# Design review: a nanobody against a CopY family regulator

The target was a CopY family transcriptional regulator from Bacillota, possibly a single domain of it. Its site combined a stretch of beta strands with parts of loops and helices, presenting acidic, small polar and hydrophobic side chains.

Target sequence: MKRLPDAEFEIMKAVWKSQPPVSTNEIIAMLDSDKHWKPQTVLTLLVRLIERDFLTSEKVGRERTYTPLITEEMYLQSETEQFLGKHYNNSLVGLVNTLYKGGDISDEDIDDLKDWLSKRE

Starting binder, a 117-residue nanobody: QVQLQESGGGLVQPGGSLRLSCAASGFISSILLQRWYRQAPGEEREFVAFIVAFSDYTNYADSVKGRFTISRDNGKNTLYLQMNSLKPEDTAVYFCVAHLFGQADSWGQGTQVTVSS

Modelled complex:
Amino acid sequence: MKRLPDAEFEIMKAVWKSQPPVSTNEIIAMLDSDKHWKPQTVLTLLVRLIERDFLTSEKVGRERTYTPLITEEMYLQSETEQFLGKHYNNSLVGLVNTLYKGGDISDEDIDDLKDWLSKRE
Amino acid sequence: QVQLQESGGGLVQPGGSLRLSCAASGFISSILLQRWYRQAPGEEREFVAFIVAFSDYTNYADSVKGRFTISRDNGKNTLYLQMNSLKPEDTAVYFCVAHLFGQADSWGQGTQVTVSS
Repeated sequence: MKRLPDAEFEIMKAVWKSQPPVSTNEIIAMLDSDKHWKPQTVLTLLVRLIERDFLTSEKVGRERTYTPLITEEMYLQSETEQFLGKHYNNSLVGLVNTLYKGGDISDEDIDDLKDWLSKRE
Repeated sequence: QVQLQESGGGLVQPGGSLRLSCAASGFISSILLQRWYRQAPGEEREFVAFIVAFSDYTNYADSVKGRFTISRDNGKNTLYLQMNSLKPEDTAVYFCVAHLFGQADSWGQGTQVTVSS
């Protein structure tokens, strides 16, 4: 599964938060207004997402609606696996160590990880 | 590659019911979406319904909504179309189609449905 460019990922986040099938106007209404999304840009990106097999569309009555083919969970799992493989040689401990050294792991994060690990017995 | 085989077509009276089946074989883990299309003689192919493999979201053409139901049996790798309250305008060849990740769609050969008194 290919990594999405940032603009395409923002559109998919809007679609995943919606109740599919969802219209173009509904997608635009859910997008961050601070980024000043143009309707023509959204339409172009929707075509790209269909080409990438993230969406399918059908005309229902007078509107074109979109349905996701890939769930957010599936995408994030694929992205995490590719990131870990590419940058950490599939070492989870290596990733955690990088976050620890950078000061990015909170005490709550460490406690959550310990709790999760203890439940795997 | 995915192979699709439709069955269950036939002759039925108006108001009757049929259930179409589409058995899938081959590399079925690549299926993202399964669809039914239909085509009447001299007409363009028409979307009927789809179901998304990983979420079970469904969608229907307005002309069949409330009368037709798409479903899957993952244990049998089989797509179904339950067609109720059939009308003469439902007469067509019905095709099942699998949309595959990163590949061309796979099509069945079609099954004839004829609704006539």

Numbering runs sequentially along each chain, not by an antibody scheme. Mutations were always in the binder, and target residues are marked as such. At the start, the binder's CDR1 and CDR2 loops lay against target T56, E58, T67 and L69, while CDR3 gathered around target D53. Each mutant was built on and compared with the working design, meaning the best design up to that point. All structures and outcomes were computed, and none was checked by experiment.

Mutant 1 changed F to L at position 50 and F to W at position 101. F50 in CDR2 had rested on target T56, E58 and T67, and F101 in CDR3 on target D53. The prediction was a large regression from the working design. No reliable binding pose emerged. Lost aromatic coverage of the strands or crowding by tryptophan could have been responsible.

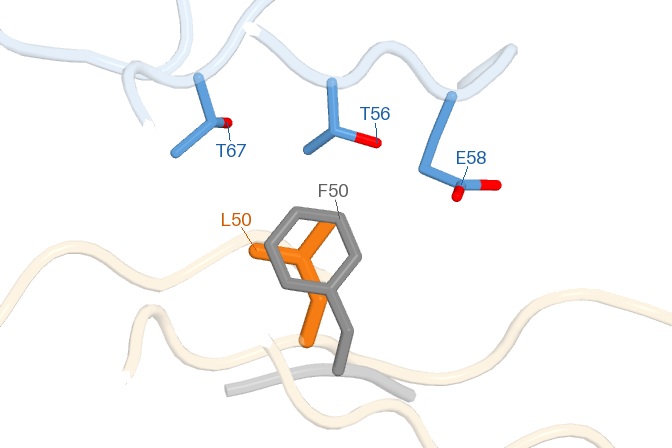
F to L at position 50 beside target T56, E58 and T67, with the old side chain gray, the new one orange and target residues blue. Only one of the repeated predictions is pictured each time, with dashes for its possible hydrogen bonds; a bond that most other predictions lack is treated as absent in the text.

Mutant 2 changed L to F at position 32, a CDR1 residue that had touched target D53. This mutant was predicted to lose much of its affinity. It could not be placed with confidence, perhaps because the rigid ring needed more room than leucine.

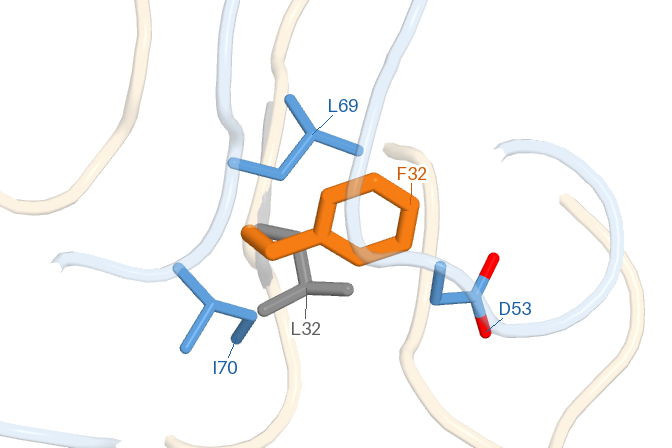
L to F at position 32, overlaid on the earlier pose, with target D53, L69 and I70.

Mutant 3 changed F to L at both positions 50 and 54 in CDR2. F50 had covered target T56, E58 and T67, and F54 had met target M74. Together the mutations severely compromised predicted affinity, leaving no dependable pose. A second loss involving L50 cast suspicion on that mutation, although it was never tested alone.

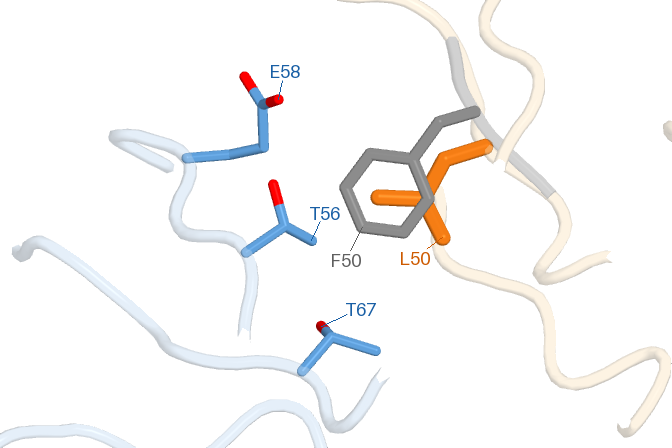
F to L at position 50, with target T56, E58 and T67.

Mutant 4 changed R to Y at position 35 in CDR1. The arginine had made a hydrogen bond to target T56 and a salt bridge with target E58. The computed result was a loss of binding relative to the working design. The pose became uncertain, plausibly because tyrosine can donate a hydrogen bond but has no positive charge to pair with glutamate.

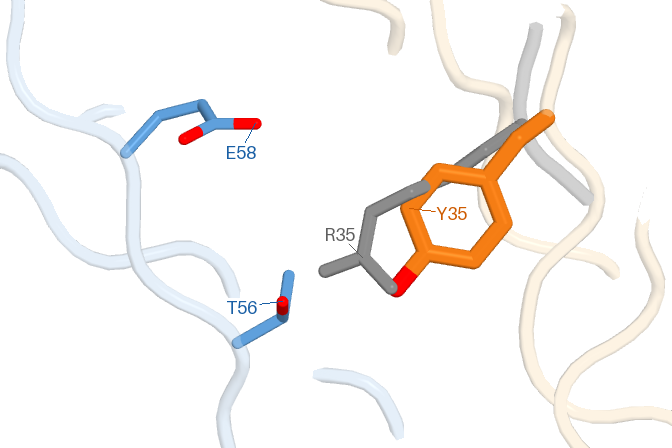
R to Y at position 35, with target T56 and E58.

Mutant 5 changed L to R at position 32, where leucine had leaned on target D53. Carrying arginine, the binder was greatly impaired in modelled binding and found no convincing pose. A nearby acid does not guarantee a salt bridge, and this spot may have suited a compact nonpolar side chain better.

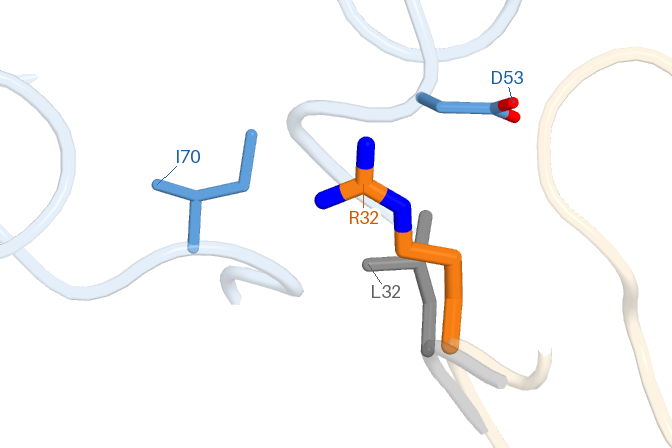
L to R at position 32, with target D53 and I70.

Mutant 6 changed R to H at position 35, replacing the partner of target T56 and E58. Modelling suggested a large loss of affinity, with no trustworthy placement. Histidine is shorter than arginine and mostly neutral, so, like tyrosine, it probably could not replace the salt bridge.

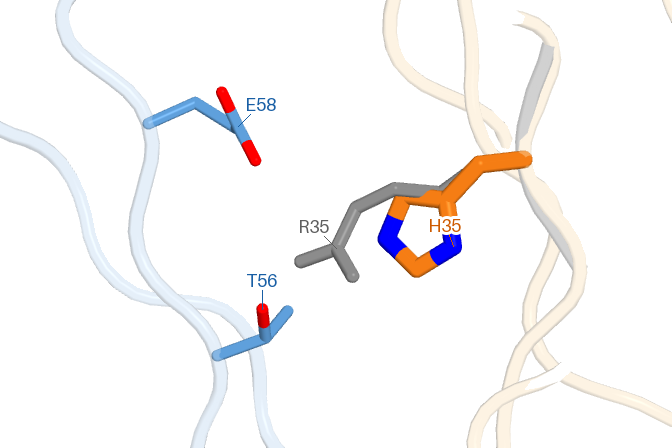
R to H at position 35, overlaid on the earlier pose, with target T56 and E58.

Mutant 7 changed L to E at position 33 in CDR1, where leucine had sat against target T56 and L69. The prediction was an improvement, and this became the working design. E33 kept those contacts and added a hydrogen bond to target T56. Binder R35 gained a hydrogen bond to the backbone of target S57, while binder F50 lost contact with target E58. Glutamate probably helped because its carbon stem preserved packing while its tip engaged the threonine.

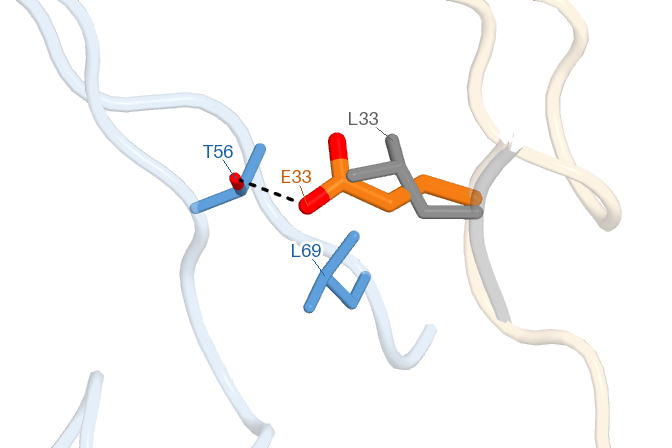
L to E at position 33, with target T56 and L69.

Mutant 8 changed R to L at position 35 and G to N at position 102. R35 had bonded to target T56, S57 and E58, and G102 in CDR3 had made a backbone hydrogen bond to target D53. Affinity was predicted to fall steeply, and the pose was unresolved. Leucine cannot make arginine's polar interactions, which fitted the earlier losses at position 35, but asparagine might also have distorted CDR3.

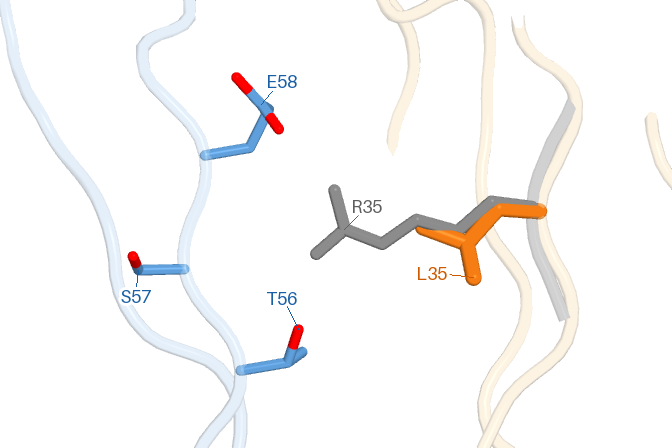
R to L at position 35, overlaid on the earlier pose, with target T56, S57 and E58.

Mutant 9 changed Y to I at position 57 and L to A at position 100. Y57 in CDR2 had contacted target P20, T67 and P68, while L100 in CDR3 had only grazed target D53. The pair improved predicted affinity, and both mutations were carried forward. I57 kept target P20 and T67 but released P68, and A100 still grazed target D53. Binder N59 now packed against target P21, and binder H99 against target D53. Smaller side chains may have let their neighbours settle closer, though neither mutation could be credited alone.

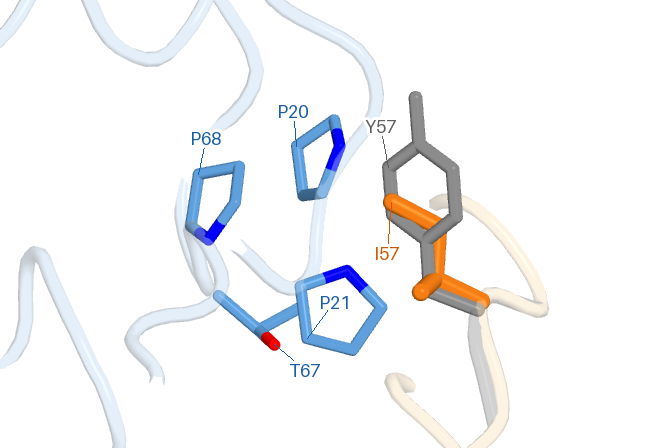
Y to I at position 57, with target P20, P21, T67 and P68.

Mutant 10 changed F to A at position 54 and Q to G at position 103. F54 had touched target M74, and Q103 in CDR3 had no lasting target contact. Computed binding was about level with the working design, which was retained. A54 still reached target M74 and G103 remained unengaged, suggesting that the ring at position 54 was dispensable.

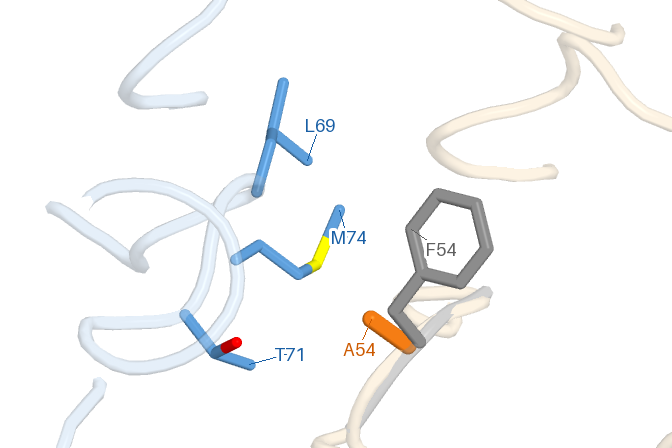
F to A at position 54, with target L69, T71 and M74.

Mutant 11 changed I to T at position 28 in CDR1 and S to N at position 55 in CDR2. Neither original residue had consistently touched the target. With both mutations, the binder was severely impaired in predicted binding. The new residues made no stable contact either, but binder F54 picked up target L69, I70 and T71, and binder I57 lost target P20. These contacts did not readily explain so large a loss; altered loop shape was one possibility.

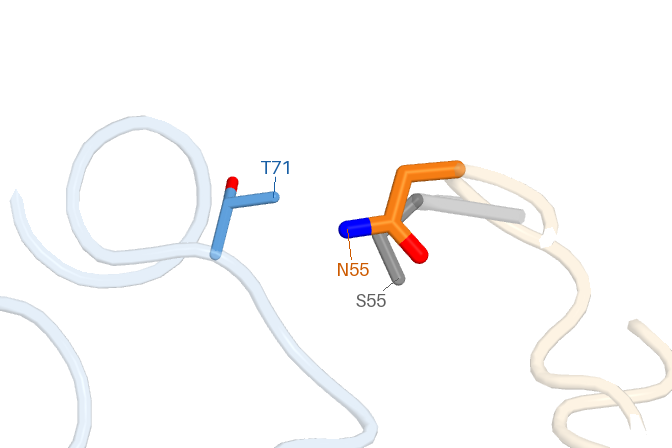
S to N at position 55, with target T71.

Mutant 12 changed E to A at position 33. The glutamate had hydrogen bonded to target T56 and packed against target T56 and L69. Modelling suggested that the binder lost affinity. A33 merely brushed target L69, and binder H99 lost its packing against target D53, although binder I57 gained target P68. Alanine probably lacked both the reach and the polar tip that made glutamate useful.

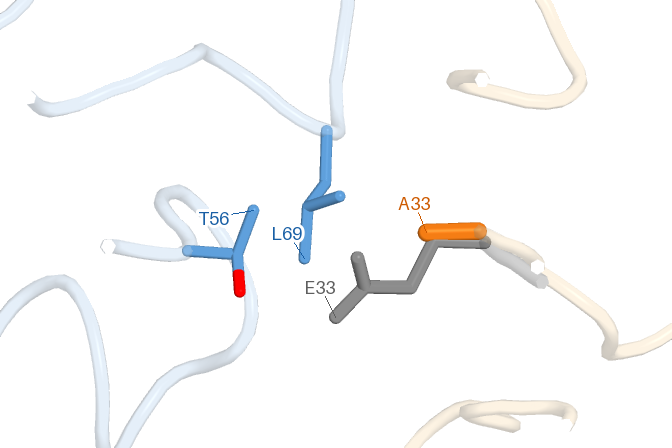
E to A at position 33, with target T56 and L69.

Mutant 13 changed F to N at position 50 and F to L at position 101. F50 had lain over target T56 and T67, and F101 against target D53. The prediction was a regression from the working design. N50 hardly reached target T56, whereas L101 maintained contact with target D53. Lost strand packing was the likelier cause, consistent with the L50 mutants, but it was not isolated.

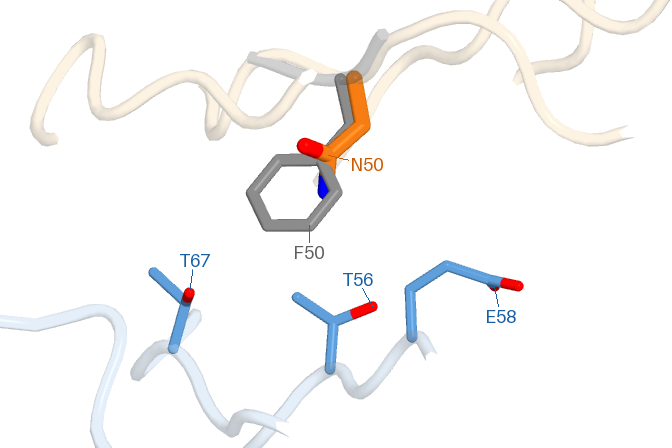
F to N at position 50, with target T56, E58 and T67.

Mutant 14 changed V to L at position 52 in CDR2, where valine had abutted target L69. This mutant was expected to bind far more weakly, and no reliable pose was found. The extra carbon and shifted branch point may have been too much for a snug space.

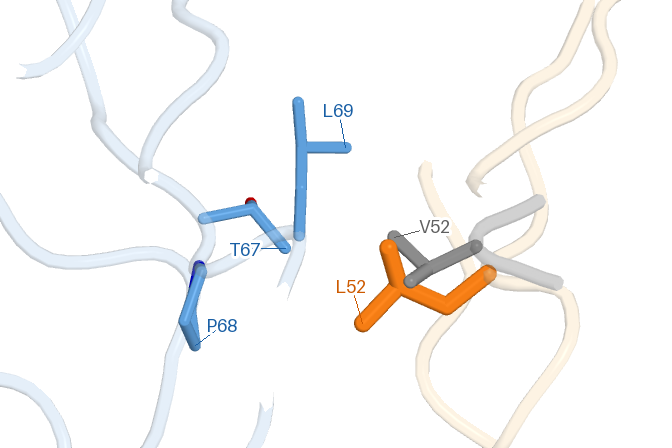
V to L at position 52, with target T67, P68 and L69.

Mutant 15 changed E to R at position 33 and F to I at position 54. E33 had engaged target T56 and L69, and F54 target M74. The mutations heavily compromised predicted affinity. Yet R33 kept the packing and the hydrogen bond to target T56, I54 touched target T71 and M74, and binder F50 regained target E58. The contacts left the loss unexplained. A positive charge near binder R35 might have been unfavourable, but I54 could not be excluded.

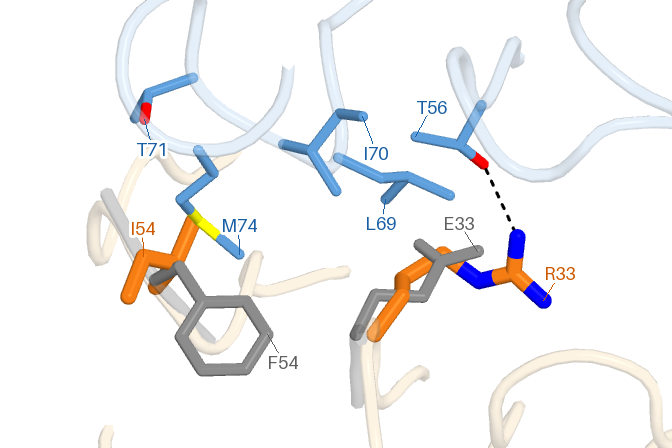
E to R at position 33 and F to I at position 54, with target T56, L69, I70, T71 and M74.

Mutant 16 changed A to G at position 100, where alanine had only skimmed target D53. The computed result was near parity with the working design, so alanine stayed. Glycine made the same marginal contact, suggesting that the methyl group contributed little.

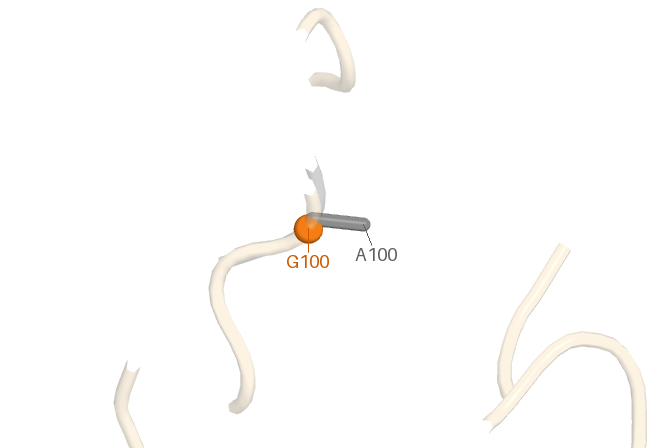
A to G at position 100, with no target residue close enough to be drawn.

The best design overall was mutant 9, carrying L to E at position 33, Y to I at position 57 and L to A at position 100. It was predicted to bind far better than the start, with moderate confidence in its modelled interface.

Final sequence: QVQLQESGGGLVQPGGSLRLSCAASGFISSILEQRWYRQAPGEEREFVAFIVAFSDITNYADSVKGRFTISRDNGKNTLYLQMNSLKPEDTAVYFCVAHAFGQADSWGQGTQVTVSS

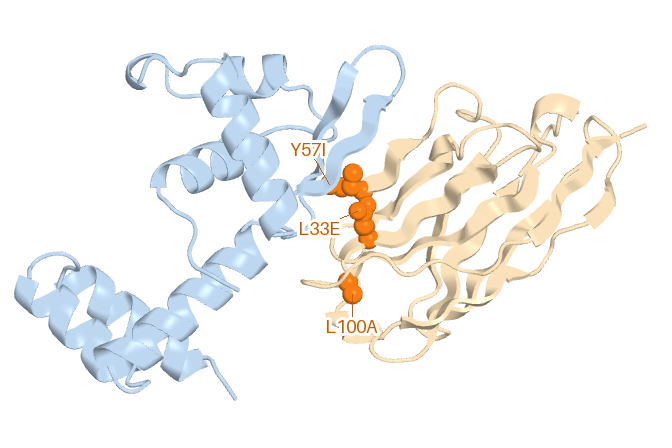
The final complex, with the target pale blue, the binder pale orange and side chains that differ from the start as orange spheres.

On the target's strands, the predictions favoured polar bonds flanked by packing. Binder position 35 preferred arginine, which bonded to target T56, S57 and E58, and position 33 did best with glutamate against target T56 and L69. Phenylalanine at position 50 covered target T56 and T67, though its importance was inferred only from paired mutations. Around this core, the models favoured compact hydrophobic binder residues: L32 by target D53 and L69, V52 by target L69, and I57, introduced alongside A100, by target P20 and T67. Binder H99, F101 and G102 held target D53, while positions 54, 100 and 103 tolerated small side chains. The predictions argued against removing the charge at binder position 35, enlarging 32 or 52, or shortening 33. Paired mutations also counselled caution over losing the ring at 50, placing arginine at 33, or treating 28 and 55 as free to change because they lacked target contacts.